# Antibody mutations at the surface of a DUF503 protein

The target was a DUF503 domain-containing protein from a Gammaproteobacteria bacterium, possibly represented by a single domain. Its site comprised a set of β-strands with neighbouring loops and a helical surface, and the binder was an antibody Fv.

Target sequence: MTGEIDDRLSGDRAALAAGHSGQIVFIAIELLIPMSDSLKAKRRVVKGLKDRIRARLNASVAEIGYLEQWQRALIGVAMIGNDRVYLEQGASALESLSRETAGAELLGFHLEWL

Starting design: VH: QVQLQESGPGLVKPSETLSLTCTVSGGPVVARGYAWGWIRQPPGKGLEWIGSIYANDYTFYNPSLKSRVTISVDTSKNQFSLKMNSMTAADTAVYYCARAELVSARGRVRKTIYVFEYWGQGTLVTVSS VL: QSALTQPPSVSGAPGQRVAISCTGSSANILAGFTIHWYQQLPRTAPKLLIYGNSNRASGVPDRFSGSQSGTSASLVITGLQPEDEADYFCQSYQFFTFIFVFGTGTKVTVL

All structures and statements about binding came from computation, not experiment. Numbering ran sequentially along each chain, following no antibody scheme. Binder residues were labelled HC (heavy chain) or LC (light chain), and unlabelled residues belonged to the target.

## 1. HC 112 and LC 31

Mutating HC threonine 112 to valine and LC alanine 31 to glycine was predicted to boost binding. In CDR-H3, HC Val112 gave up the threonine's hydrogen bond to Glu95 but kept its packing and its backbone pairing with Phe109. A methyl may have suited this aromatic neighbour better than a hydroxyl, although LC Gly31, which made no steady contact, could have contributed indirectly. This candidate became the running best.

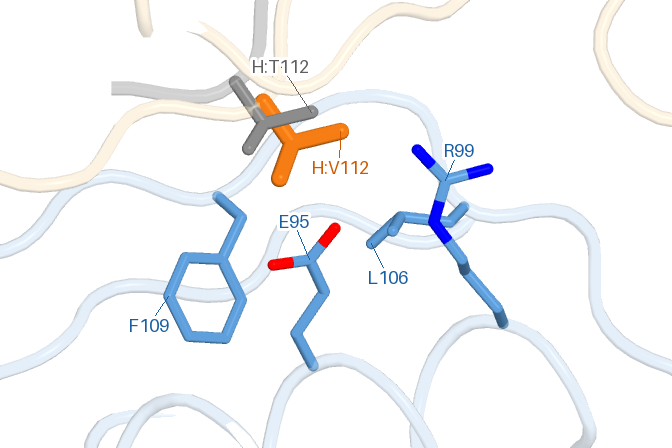
HC threonine 112 to valine near Glu95 and Phe109, with the old side chain gray, the new one orange and target residues blue. Here and below, any dashes link polar atoms that lie close in one sampled model; the text goes by what most predictions agree on, which may be fewer bonds.

## 2. HC 111 and LC 98

With HC lysine 111 to proline and LC phenylalanine 98 to methionine, the candidate underperformed badly in silico. HC Lys111 had packed against His110, while LC Phe98 had only grazed Leu107. No reliable pose emerged, perhaps because proline distorted the stretch of CDR-H3 that paired with the target's strand.

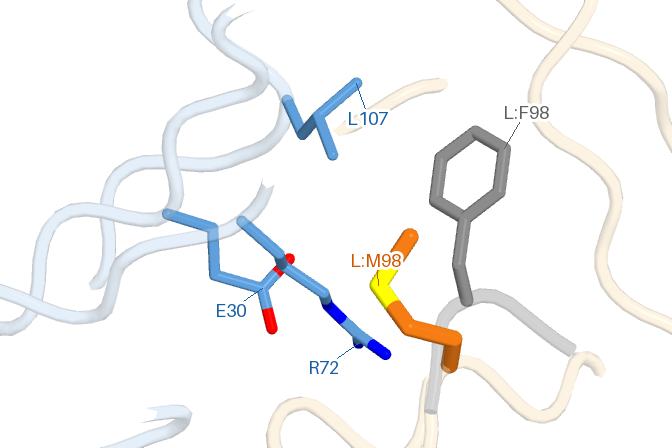
LC phenylalanine 98 to methionine, with Glu30, Arg72 and Leu107.

## 3. HC 58 and HC 112

HC tyrosine 58 to tryptophan and HC valine 112 to tryptophan were predicted to diminish binding sharply. HC Tyr58, in CDR-H2, had rested against Leu32, Gln71 and Arg72, and HC Val112 against Glu95 and Phe109. Either indole might have been too bulky, but the pose was too uncertain to tell.

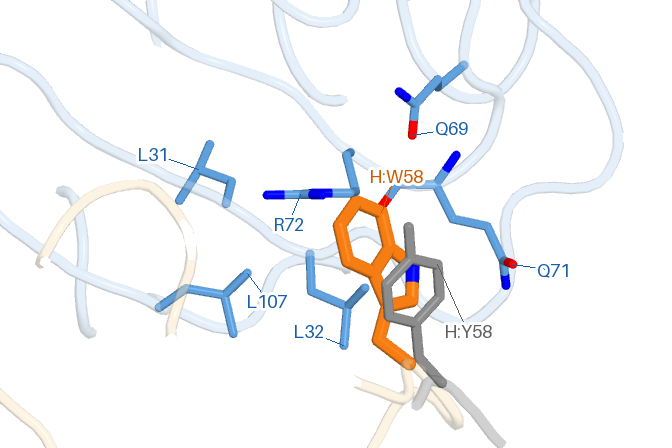
HC tyrosine 58 to tryptophan, laid onto the earlier pose near Leu32, Gln71 and Arg72.

## 4. HC 102 and LC 93

The modelled interaction got much weaker with HC leucine 102 to tryptophan and LC tyrosine 93 to leucine. HC Leu102 had packed against Arg99 and Leu106, and LC Tyr93 had hydrogen-bonded to the Leu107 backbone. Crowding or loss of the hydroxyl could explain why no dependable complex was found.

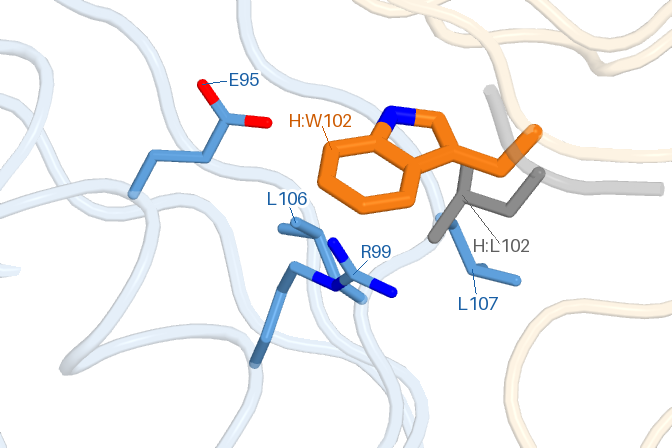
HC leucine 102 to tryptophan, with Arg99, Leu106 and Leu107.

## 5. HC 33 and HC 109

A candidate carrying HC glycine 33 to lysine and HC valine 109 to isoleucine was predicted to bind far worse. The backbone of HC Gly33 had hydrogen-bonded to Glu105, and HC Val109 had touched Leu111. Replacing glycine was the more drastic change and may have disturbed CDR-H1, though the unresolved pose left this open.

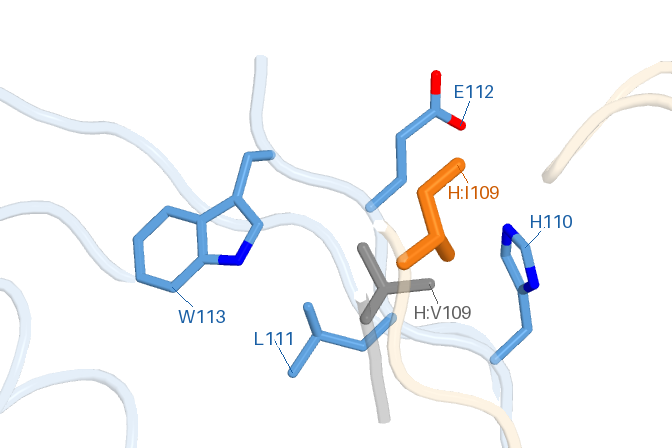
HC valine 109 to isoleucine, with Leu111 and Trp113.

## 6. HC 32 and HC 58

HC arginine 32 to tyrosine, together with HC tyrosine 58 to arginine, was expected to hurt greatly, and the placement became unreliable. HC Arg32 had hydrogen-bonded to the backbones of Arg99, Thr101 and Ala104, an arrangement tyrosine was unlikely to reproduce. HC Arg58 also replaced a ring beside Arg72 with a potentially repulsive charge.

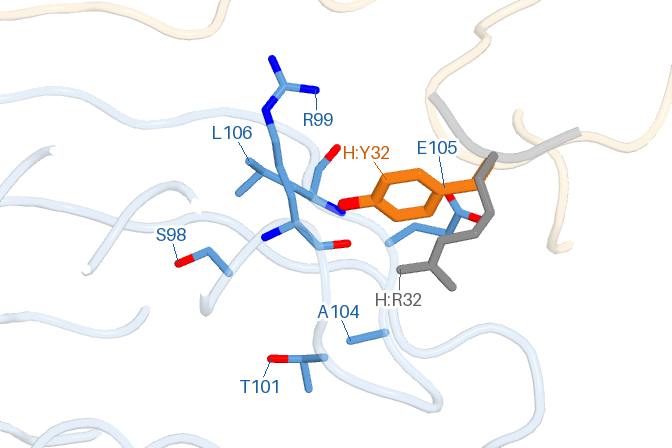
HC arginine 32 to tyrosine, laid onto the earlier pose near Arg99, Thr101 and Ala104.

## 7. HC 108 and HC 110

Changing HC arginine 108 to proline and HC arginine 110 to tyrosine outperformed the running best in silico. HC Tyr110 exchanged a salt bridge with Glu95 for a hydrogen bond and packed against Ala91, Phe109 and Leu111, plausibly suiting this mixed polar and greasy patch. HC Pro108, like the arginine, made only glancing contact but may have stiffened the loop. Both were carried forward.

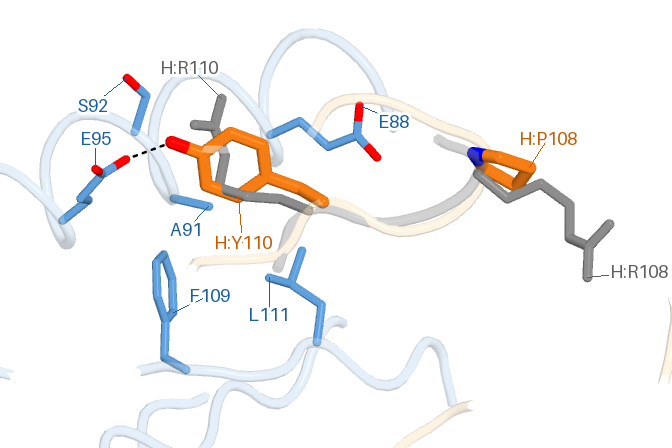
HC arginine 110 to tyrosine and HC arginine 108 to proline, with Glu88, Glu95, Phe109 and Leu111.

## 8. HC 102 and HC 114

HC leucine 102 to isoleucine and HC tyrosine 114 to arginine were predicted to diminish binding severely. HC Leu102 had contacted Arg99 and Leu106, while HC Tyr114 had packed against Leu107 and bonded to the Leu106 backbone. A charge among these leucines may have been costly, but no trustworthy pose was available to support this.

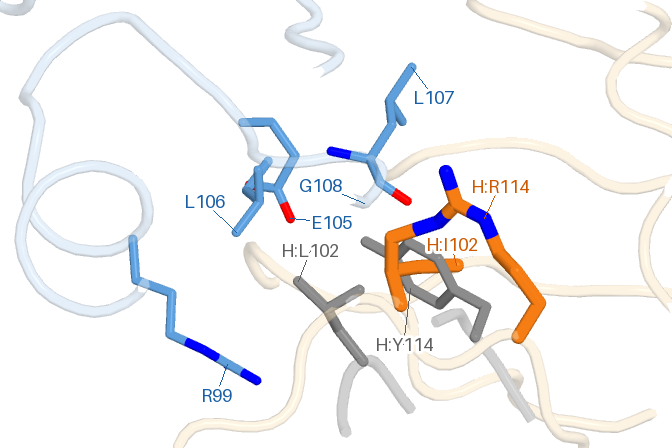
HC tyrosine 114 to arginine and HC leucine 102 to isoleucine, laid onto the earlier pose near Arg99, Leu106 and Leu107.

## 9. HC 54, HC 60 and HC 110

Combining HC tyrosine 54 to arginine, HC phenylalanine 60 to arginine and HC tyrosine 110 to serine made the modelled interaction far weaker. The original rings had covered Leu107, Arg72 and the patch around Phe109, respectively. Their joint removal probably cost much of the packing, and the binder found no settled position.

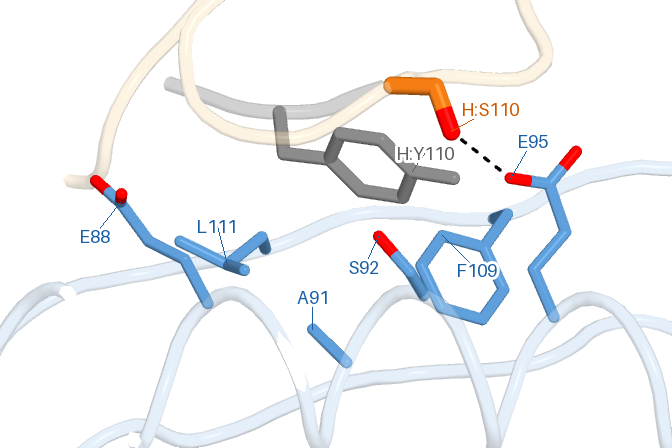
HC tyrosine 110 to serine, with Glu95, Phe109 and Leu111.

## 10. HC 112 and HC 114

The candidate with HC valine 112 to threonine and HC tyrosine 114 to histidine underperformed heavily in silico, without a credible pose. Both mutations put more polar groups where the old residues had packed, against Phe109 and Leu107 respectively. Because the starting design had accommodated HC Thr112, histidine was the likelier cause.

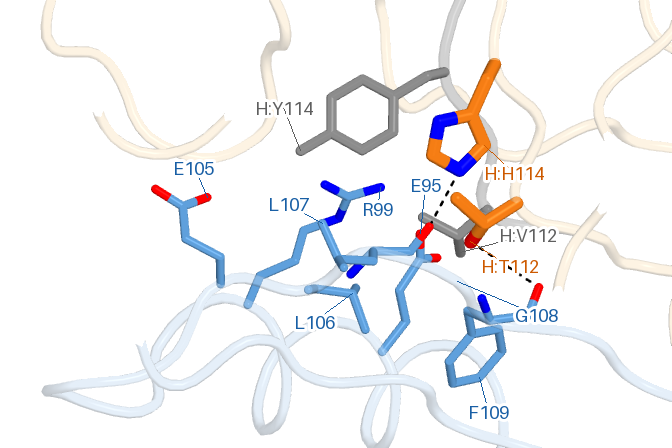
HC valine 112 to threonine and HC tyrosine 114 to histidine, with Glu95, Leu107 and Phe109.

## 11. HC 110, HC 112 and LC 32

HC tyrosine 110 to threonine, HC valine 112 to leucine and LC glycine 32 to arginine were expected to hurt substantially. The HC mutations reshaped both side chains lying against Phe109 and removed the ring whose hydroxyl reached Glu95. LC Gly32 had merely brushed His110. With the pose undetermined, the effects could not be separated.

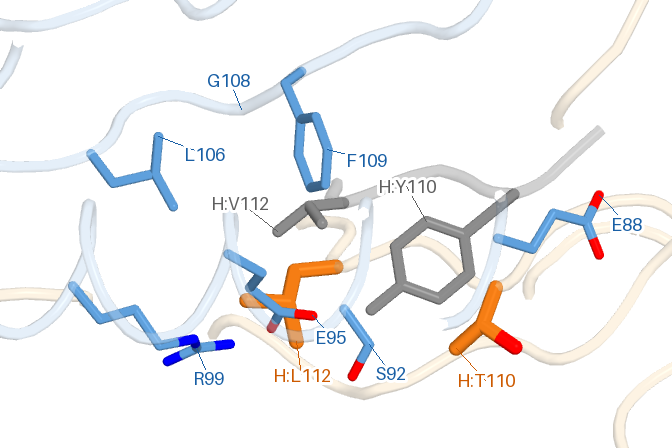
HC valine 112 to leucine and HC tyrosine 110 to threonine, laid onto the earlier pose near Glu95 and Phe109.

## 12. HC 111 and LC 95

With HC lysine 111 to tyrosine and LC phenylalanine 95 to arginine, the design was predicted to bind better. HC Tyr111 packed against His110, whereas the lysine had by then only skimmed Phe109. In CDR-L3, LC Arg95 surrendered broad packing across the strands but kept His110 and formed a salt bridge with Glu112. Either gain could have outweighed the losses, and both mutations were retained.

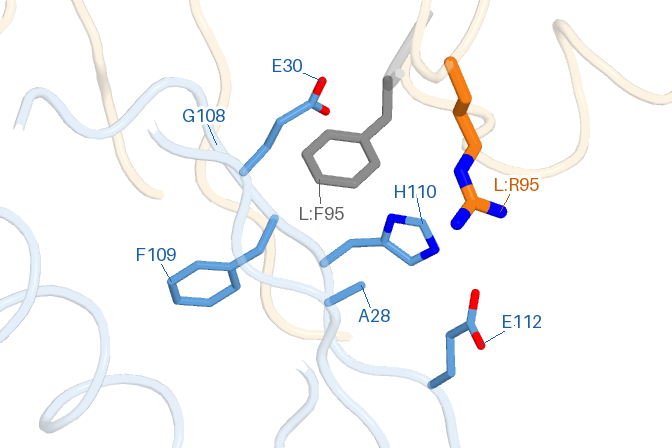
LC phenylalanine 95 to arginine, with Glu30, His110 and Glu112.

## 13. HC 109 and LC 98

HC valine 109 to serine and LC phenylalanine 98 to glycine were expected to help. HC Ser109 replaced packing against Leu111 with a hydrogen bond to its backbone. LC Gly98 lost the ring's contacts with Glu30 and Leu107, but may have freed CDR-L3 to settle, since LC Arg95 gained a bond to the Ala28 backbone. The pair joined the running best.

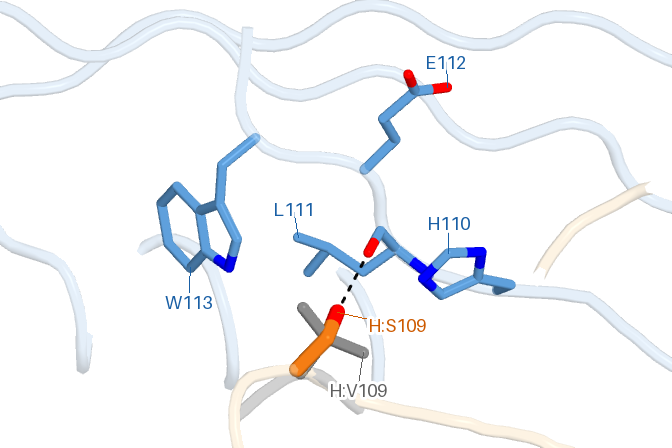
HC valine 109 to serine, with Leu111 and Trp113.

## 14. HC 55, HC 114 and LC 95

The modelled interaction got stronger with HC alanine 55 to serine, HC tyrosine 114 to leucine and LC arginine 95 to isoleucine. LC Ile95 traded the arginine's bonds, by then to Ala28 and Glu30, for packing against Glu30, Leu74 and His110 and a backbone bond to Tyr66. HC Ser55 lost contact with Pro34, and HC Leu114 lost the bond to Leu106, only grazing Leu107.

The pose shifted, with HC Arg32 gaining a salt bridge to Glu105 and HC Tyr58 a hydrogen bond to Gln69. The benefit may therefore have come from the overall fit. All three mutations were kept.

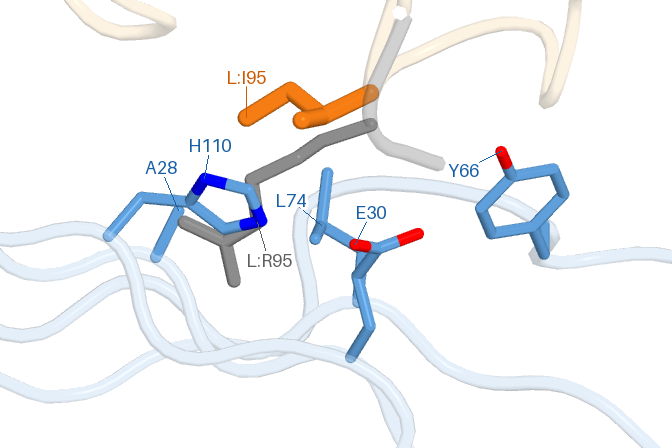
LC arginine 95 to isoleucine near Glu30, Leu74 and His110, with the old binder laid onto the new pose.

## 15. HC 110, LC 30 and LC 98

A candidate with HC tyrosine 110 to leucine, LC leucine 30 to methionine and LC glycine 98 to tyrosine was predicted to bind much worse. HC Leu110 kept its backbone pairing with Leu111 but lost Glu95, and LC Met30 no longer packed against Phe26. LC Tyr98 gave up a backbone bond to Tyr66 while gaining bonds to Glu30 and Leu107. The pose moved, and the new contacts apparently did not compensate.

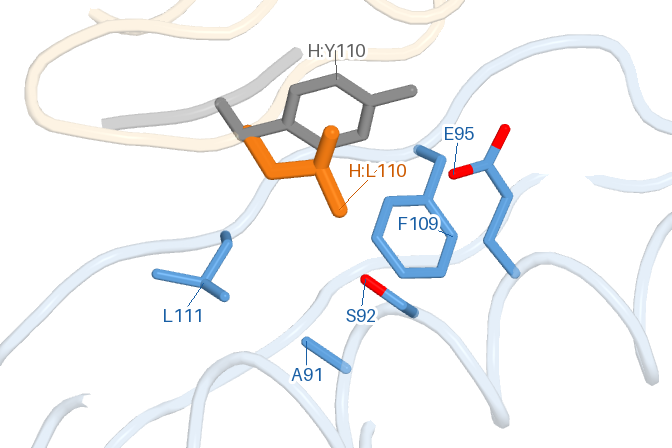
HC tyrosine 110 to leucine, with Glu95, Phe109 and Leu111.

## 16. HC 112 and LC 93

HC valine 112 to alanine and LC tyrosine 93 to phenylalanine were predicted to diminish binding greatly. HC Ala112 preserved the backbone pairing and packing with Phe109, whereas LC Phe93 lost the tyrosine's hydrogen bonds to Glu30 and Arg72. The missing hydroxyl seemed the likelier cause, although the smaller alanine was not tested alone.

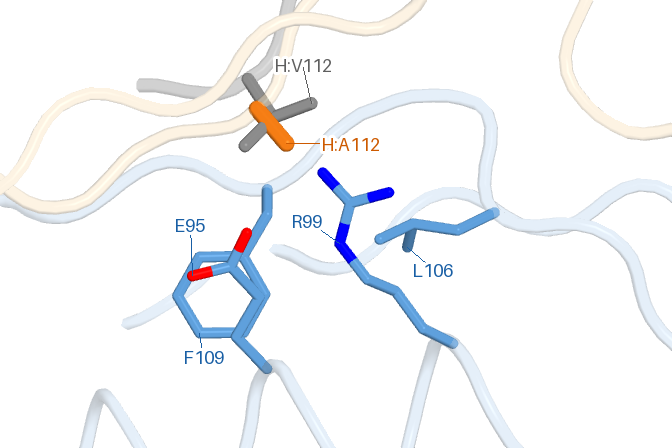
HC valine 112 to alanine, with Glu95 and Phe109.

## 17. HC 60 and HC 111

HC phenylalanine 60 to leucine and HC tyrosine 111 to leucine left predicted binding essentially unchanged. HC Leu60 grazed Arg72 as before, and HC Leu111 kept the packing against His110 while losing a hydrogen bond to Glu112. Neither ring appeared essential, though new contacts with Pro34 and Glu105 may have offset a loss. The running best stood.

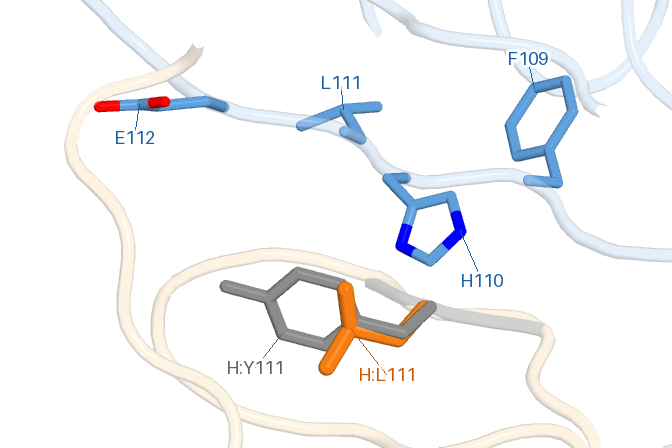
HC tyrosine 111 to leucine, with His110 and Glu112.

## What the predictions favored

Candidate 14 was the best overall, with a confidently modelled interface, and was predicted to bind far better than the starting design.

Final design: VH: QVQLQESGPGLVKPSETLSLTCTVSGGPVVARGYAWGWIRQPPGKGLEWIGSIYSNDYTFYNPSLKSRVTISVDTSKNQFSLKMNSMTAADTAVYYCARAELVSARGPSYYVILVFEYWGQGTLVTVSS VL: QSALTQPPSVSGAPGQRVAISCTGSSANILGGFTIHWYQQLPRTAPKLLIYGNSNRASGVPDRFSGSQSGTSASLVITGLQPEDEADYFCQSYQIFTGIFVFGTGTKVTVL

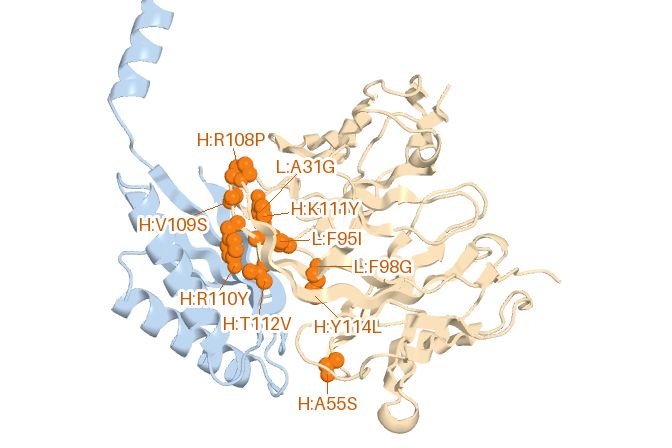
The whole final complex, with the target pale blue, the binder pale orange and side chains differing from the start as orange spheres.

Because mutations were always combined, preferences at single positions remained inferences. The predictions favored a CDR-H3 paired backbone to backbone with Phe109 and Leu111. Along it, they favored serine at HC 109, a tyrosine reaching Glu95 at HC 110, tyrosine or leucine against His110 at HC 111, and compact valine at HC 112.

In CDR-L3, they favored a hydroxyl at LC 93 for Glu30 and Arg72, hydrophobic side chains at LC 95 and LC 96 against Leu74, and glycine at LC 98 beside Tyr66. HC Arg32 supplied a positive charge for Glu105, while HC Tyr54, HC Tyr58 and HC Leu102 covered Leu32 and Leu107 between them.

The changes to avoid, on this computed evidence, were proline at HC 111, non-aromatic replacements for HC Tyr110, larger side chains at HC 112, loss of the LC Tyr93 hydroxyl, and charged residues against Leu107.